Nanobody mutations against PTS mannitol transporter subunit IIA

This site on the bacterial PTS mannitol transporter subunit IIA mixes greasy side chains with histidines and charged groups across helices and loops. A binder has to cover the hydrocarbon without stranding polar atoms away from water. Every structure and outcome here comes from a prediction model, and real binding may differ.

Target sequence: MLKNLLNTEVVQVVEQVKDWREAVAISCRPLIENGSIEPRYVDAIYHSHDTIGPYYVVGPGIAMPHARPEEGANKLSLALTLIPSGVNFDADENDPVKLLIVLAATDSTSHIEAISQLAKLFDNEKDIQAILTAKTTQDILSVIARY

Starting nanobody: QVQLQESGGGLVQAGGSLRLSCAASGGRLKPLDRAWFRQAPGKAREFAAGITGFDGSTDYEDSVKGRFTISRDNAKNTMYLQMNSLKPEDTAVYYCAAGIPPPFLDLSLESQYLYWGKGTQVTVSS

Predicted complex (target, then binder):
């Protein structure tokens, strides 16, 4: 259930960011603060992006930053950041990214299940558009409450 | 959501070739990893071939390696499976599948695929 993983603590709207590194850092910060991930989880995402590219940009405007479970994930967790101004991730036609959903999972089964739940949201055009055009965190949470 | 449609199946004699196509449409999720799974009569569905969405890396089940080639045409949003030197043992329903695999899971893991076609029958006569 996405609503169990995405609450007011980890959902935010940030009008603009400097670059994709800042976007990832800002989105991960609530998870670091509540102990769900260690700071090295962010470093792992950066390293993977630097070496193999923006593999986690999964569609037009949407990124799911993540790393391996052993790279600093302490519990199954999500963080959602909407950036209305958008930010480029060097992802060609998928840029600019406006929606980041950081995923941390402690094992492959949890990881696959979390991705499956997110896909249900992404496959609902009305709901994903409502999130992409949201003005407040409450607007986003209202959509998430149905998942 | 993403919809997958296989085509190109049919009846062929042993030693022959077929090319399967899997056209994808709809949905917001791109790029997607793609795979062909197959289910022979009386057997569990098994991985045949896969290709990553991001960098085009491929993987094959041992029994088809060297005979089958998976490829993508991103402009057409279509995946292909070129099947050469077909054997009666290749007789199966072939399913195309698509997913967003984490970079640390392999292409053969059936549970990572979110979208599935309805399958196309391939029959290889001896």
């Amino acid at each position: 259930m996405l609503k169990n993983l995405l609450n007011t603590e980890v959902v935010q709207v940030v009008e603009q960011v400097k670059d994709w590194r800042e976007a990832v850092a800002i989105s991960c910060r609530p998870l670091i603060e509540n102990g769900s991930i260690e700071p090295r989880y962010v470093d792992a995402i950066y390293h993977s992006h630097d070496t193999i590219g923006p593999y986690y940009v999964v569609g037009p405007g949407i990124a799911m930053p993540h790393a391996r479970p052993e790279e600093g994930a302490n519990k199954l967790s999500l963080a959602l950041t909407l950036i209305p101004s958008g930010v480029n991730f060097d992802a060609d036609e998928n840029d600019p990214v406006k929606l980041l959903i950081v995923l941390a999972a402690t094992d492959s089964t949890s990881h696959i299940e979390a991705i499956s739940q997110l896909a249900k949201l992404f496959d609902n055009e009305k709901d994903i558009q409502a999130i992409l055009t949201a003005k407040t965190t409450q607007d986003i949470l209202s959509v998430i409450a149905r998942y | 959501q993403v919809q997958l449609q296989e085509s190109g199946g049919g009846l062929v004699q042993a030693g022959g070739s077929l090319r399967l196509s899997c056209a994808a449409s709809g949905g917001r999720l791109k790029p997607l990893d793609r795979a062909w799974f197959r289910q022979a009569p009386g057997k569990a569905r098994e991985f045949a071939a896969g290709i990553t969405g991001f960098d085009g890396s491929t993987d094959y089940e041992d029994s088809v390696k060297g005979r089958f080639t998976i490829s993508r045409d991103n402009a057409k949003n279509t995946m292909y499976l070129q099947m050469n030197s077909l054997k009666p043992e290749d007789t199966a329903v072939y399913y195309c599948a698509a997913g967003i695999p984490p970079p640390f899971l392999d292409l053969s893991l059936e549970s990572q695929y979110l979208y599935w076609g309805k399958g196309t029958q391939v029959t290889v006569s001896s």

Numbering is sequential along each chain, not an antibody scheme. Mutated residues belong to the nanobody, and the residues they touch belong to the target.

The first design makes R28I and P31N in CDR1. R28 lies against target I62 and I128 and forms a salt bridge with E125, while P31 has no steady contact. The pair is predicted to bind better and becomes the current lead. I28 rests on target F122, E125 and I128, and N31 only grazes V57 and N94. Hydrophobic packing may be worth more here than the salt bridge, though N31 could contribute.

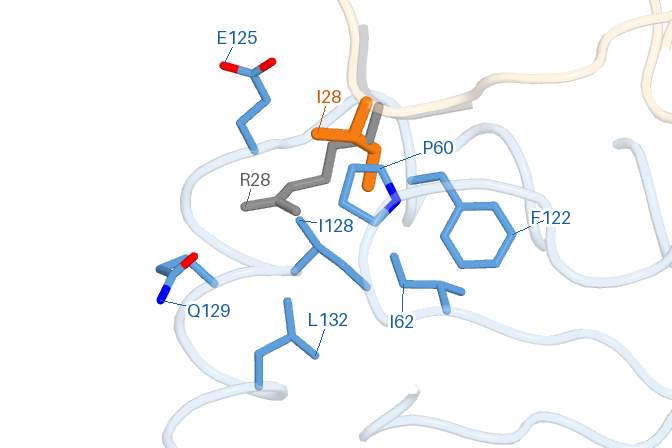
R28I near target F122, E125 and I128, with the old side chain gray, the new one orange and target residues blue. Each close-up shows one of several predicted models, with close polar atoms joined by dashes; the text follows the consensus of the predictions, so the two can differ.

In CDR3, P102L and S111K replace a proline touching target H111 and a serine brushing I112. Predicted binding improves, and both are carried forward. L102 reaches target H66 and I115, and K111 lies along I112. Either longer side chain could help by covering more hydrophobic surface.

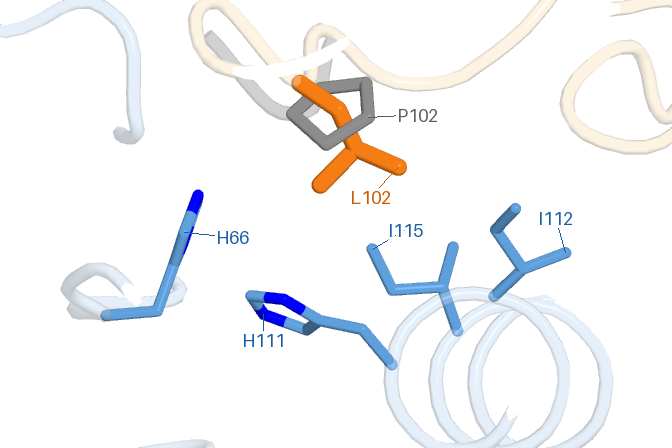
P102L among target H66, H111, I112 and I115.

G27N, L102V and L109M come next. G27 and L109 skim target E125 and I112, respectively, while L102 sits against H66 and I115. This design is predicted to bind far worse. V102 meets only target H111, N27 finds no steady partner and M109 stays peripheral. Valine may be too short to span the leucine's site.

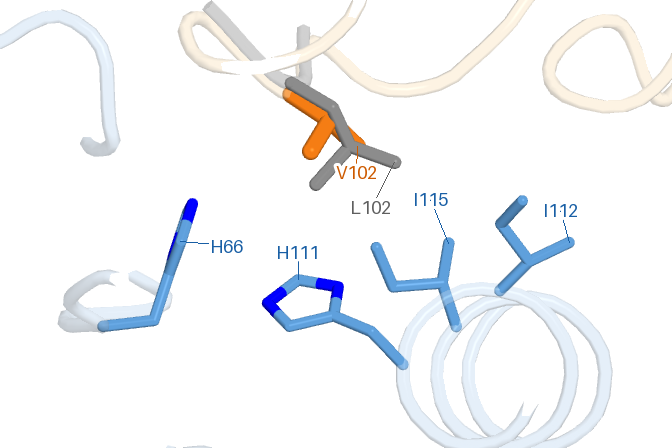
L102V with target H66, H111 and I115.

I100V and Y115H alter an isoleucine resting on target I115 and F122 and a tyrosine hydrogen-bonded to D123. The model expects much worse binding. V100 trades target F122 for M64, and H115 hardly reaches D123. Lost packing and the lost hydrogen bond are both plausible causes.

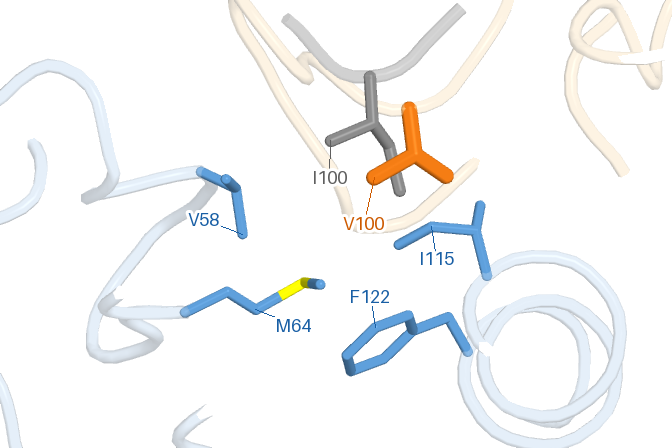
I100V near target M64, I115 and F122.

Another design combines I100Y, L109K and L114S. In the current lead, I100 contacts target I115 and F122, L109 grazes I112 and L114 leans on S116. Predicted binding is far worse. Y100 adds target M64 and A119, but K109 and S114 touch little, and the binder's I28 loses F122. The larger ring may crowd its neighbors despite its extra contacts.

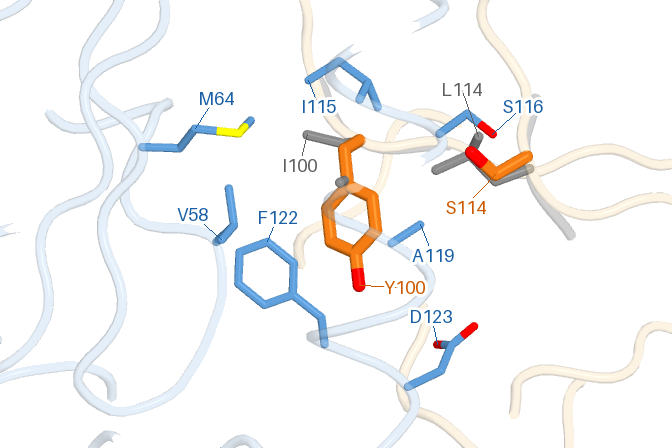
I100Y and L114S around target M64, I115, S116, A119 and F122.

I28R, F54Y and L109D change the isoleucine on target F122, E125 and I128, the CDR2 phenylalanine across I52, G53, P54 and Y55, and the leucine near I112. Together they are predicted to bind worse. R28 regains the salt bridge and hydrogen-bonds to the target's P60 backbone but leaves F122. Y54 keeps the same partners, and D109 has none. Polar bonds at 28 may not repay the lost packing.

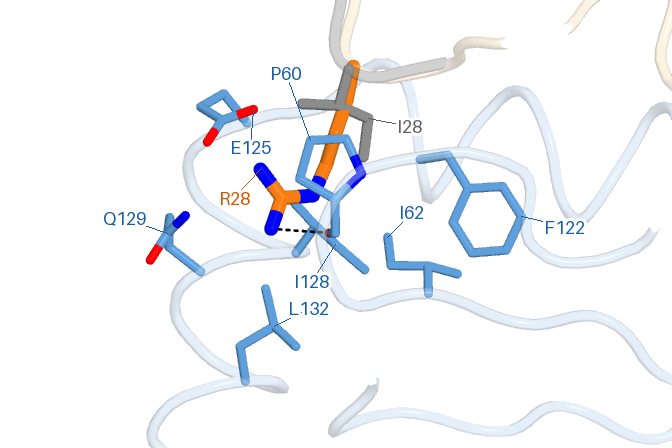
I28R among target P60, I62, F122, E125 and I128.

I28W and P103L enlarge the same isoleucine and a proline that touches target Y55. The prediction is for worse binding. W28 shifts to target G59, P60, I62 and L132, while L103 adds R68 and a backbone hydrogen bond to H66. Leaving target F122 and I128 may cost more than these contacts return.

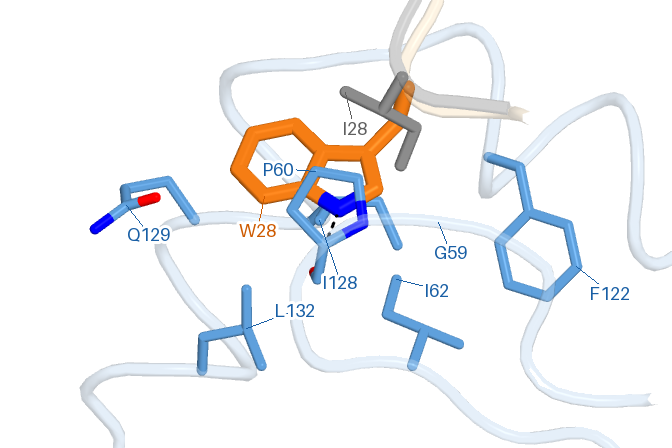
I28W with target G59, P60, I62, F122, I128 and L132.

L102F, F104G and Y115S act on CDR3 residues that contact, in turn, target H66 and I115, H66 and R68, and D123. The combination is predicted to bind much worse. F102 touches only target H111, and G104 and S115 have no steady partners. Removing the aromatic rings at 104 and 115 probably leaves surface uncovered that F102 cannot make up.

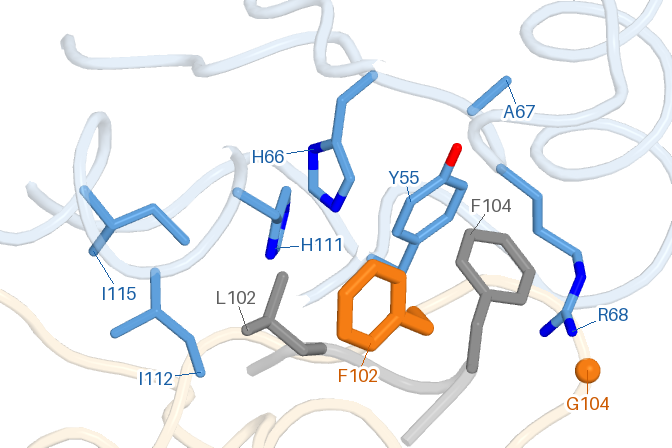
L102F and F104G near target H66, R68, H111 and I115.

L29F, K30I and F104Q are tested together. L29 sits on target V58 and F122, K30 pairs its backbone with V58 and touches G59 and P60, and F104 lies on H66 and R68. Binding is predicted to be far worse. F29 keeps its partners, I30 keeps the backbone bond but turns toward target V58 and N94, and Q104 hydrogen-bonds to H66. An amide may be a poor substitute for the ring, or the CDR1 mutations may disturb that loop, since I28 loses target I128.

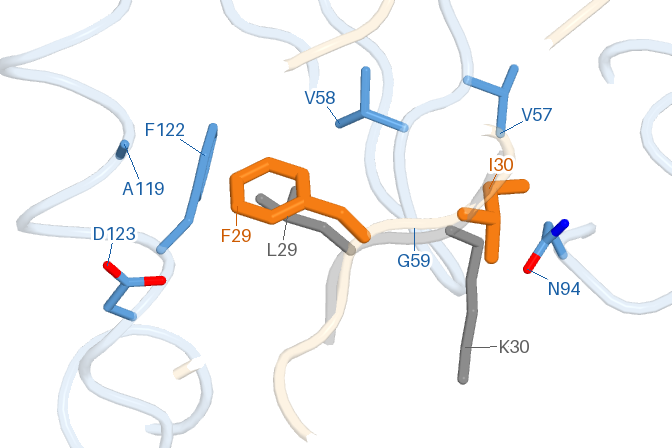
K30I and L29F beside target V58, G59, N94 and F122.

K30R, G99A and P101T change the lysine along target V58 to P60, a glycine with no steady contact and a proline skimming Y55 and H66. This design is predicted to bind better and becomes the current lead. R30 retains the backbone bond and target G59, while A99 and T101 add no partners. These contacts do not explain the gain, which might come from loop shape.

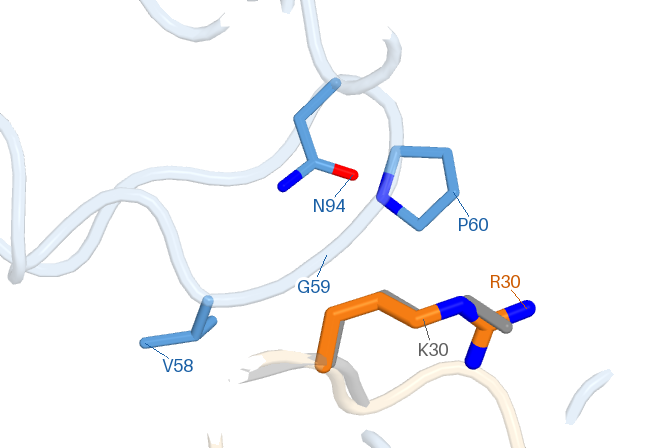
K30R alongside target V58, G59 and P60.

L29Q, R30Y and L102R replace the leucine on target V58 and F122, the arginine bonded to V58, and the leucine now touching H66, H111 and I115. Much worse binding is expected. Q29 makes only glancing contact, Y30 moves onto target V58 and F122, and the backbone bond passes to the binder's N31. R102 keeps only target I115. CDR1 appears to slip out of register, perhaps for lack of a hydrophobic anchor at 29.

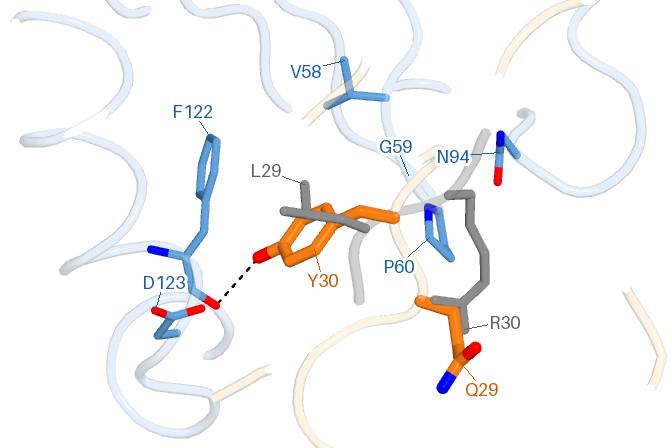
R30Y and L29Q around target V58, G59, P60 and F122.

I28G and F54M remove the side chain on target F122, E125 and I128 and the ring spanning I52 to Y55. The result is predicted to bind far worse. G28 scarcely touches the target, and M54 loses I52. An emptied hydrophobic patch at 28 is a likely cause, though the mutations are not separated.

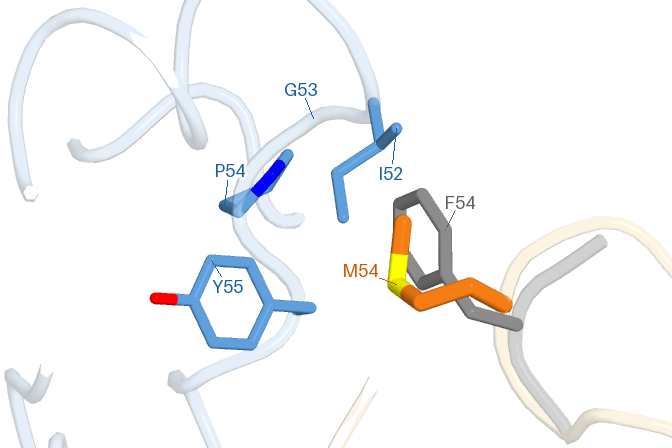
F54M over target I52, G53, P54 and Y55.

In D33N, T101P and P103I, the old D33 has no steady contact, T101 brushes target Y55 and H66, and P103 rests on I52 and Y55. Predicted binding is about unchanged, so the current lead stays. N33 makes no steady contact, P101 meets target V58, and I103 gains H66 and R68. The binder's L105 and Q112 lose target I112, so gains and losses may cancel.

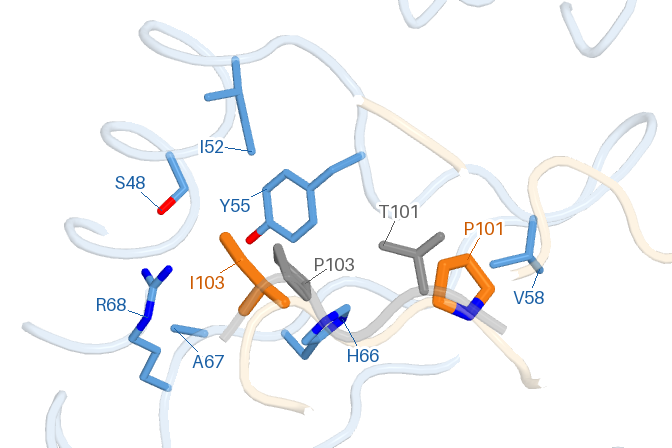
P103I and T101P near target Y55, V58, H66 and R68.

F54A and L114N replace the ring on target I52 to Y55 and the leucine on S116. The design is predicted to bind about as well as the current lead and is not kept. A54 touches only target Y55, and N114 grazes I115, S116 and A119. Both old side chains seem dispensable, unless a new hydrogen bond from the binder's N31 to the target's V57 backbone compensates.

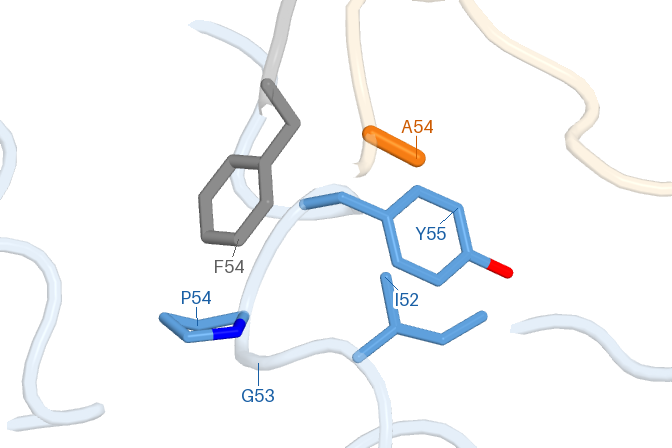
F54A beside target I52, G53, P54 and Y55.

L102E and Y115R put charges in place of the leucine on target H66, H111 and I115 and the tyrosine bonded to D123. Predicted binding is much the same, and the current lead stands. E102 hydrogen-bonds to both target histidines, and R115 forms a salt bridge with D123. Well-matched polar partners can apparently stand in for packing here.

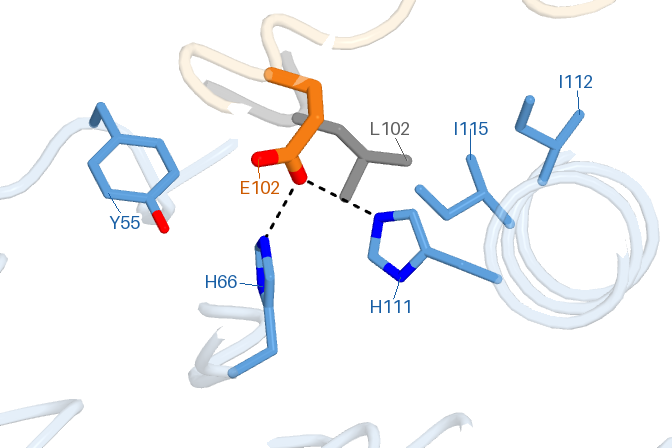
L102E with target H66, H111 and I115.

T101V is paired with Y115R, changing the threonine near target Y55 and H66 and the tyrosine on D123. This pair is predicted to bind far worse. R115 again bridges to target D123 and V101 touches little, while the binder's P103 loses I52 and F104 leaves P69 and H111. Valine may distort CDR3, or E102 may have masked a cost of R115 in the previous design.

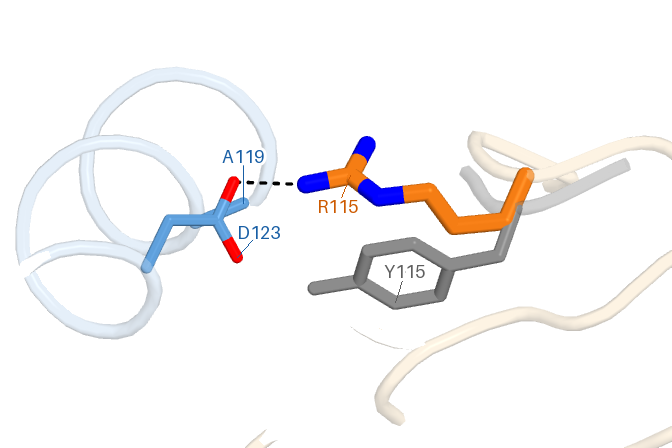
Y115R near target A119 and D123.

The best design overall carries R28I, K30R, P31N, G99A, P101T, P102L and S111K. It is predicted to bind far better than the starting nanobody, and its modelled interface is confident.

Final sequence: QVQLQESGGGLVQAGGSLRLSCAASGGILRNLDRAWFRQAPGKAREFAAGITGFDGSTDYEDSVKGRFTISRDNAKNTMYLQMNSLKPEDTAVYYCAAAITLPFLDLSLEKQYLYWGKGTQVTVSS

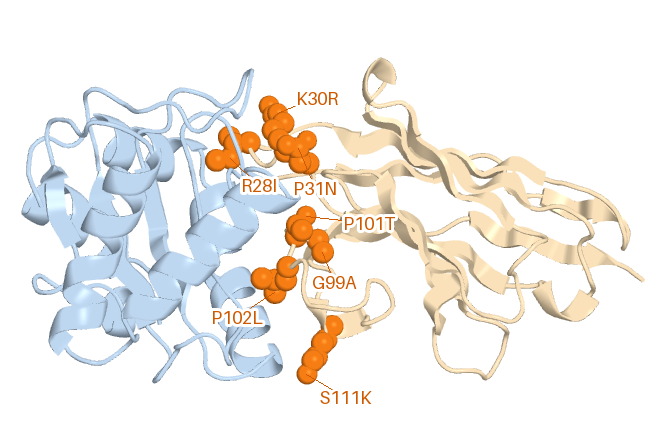
The final complex, with the target pale blue, the binder pale orange and side chains that differ from the start as orange spheres.

The predictions favor medium-sized aliphatic side chains on this target's hydrophobic patches: binder I28 on target F122 and I128, L29 on V58 and F122, and I100 on I115. Binder position 30 holds a backbone bond to target V58, with arginine in the best design. At 102, leucine spans target H66, H111 and I115, and glutamate is a possible alternative, seen only alongside R115. The predictions also favor keeping binder F104 against target R68, P69 and H111, Y115 bonded to D123, and L105 and K111 on I112. Binder positions 54 and 114 look more tolerant, though not every replacement there fares well.

Since mutations always come in groups, the cautions are inferences. The predictions argue against shrinking or enlarging binder residues 28 and 100, placing valine, phenylalanine or arginine at 102, removing the ring at 104, and assuming that an extra contact or salt bridge means better binding.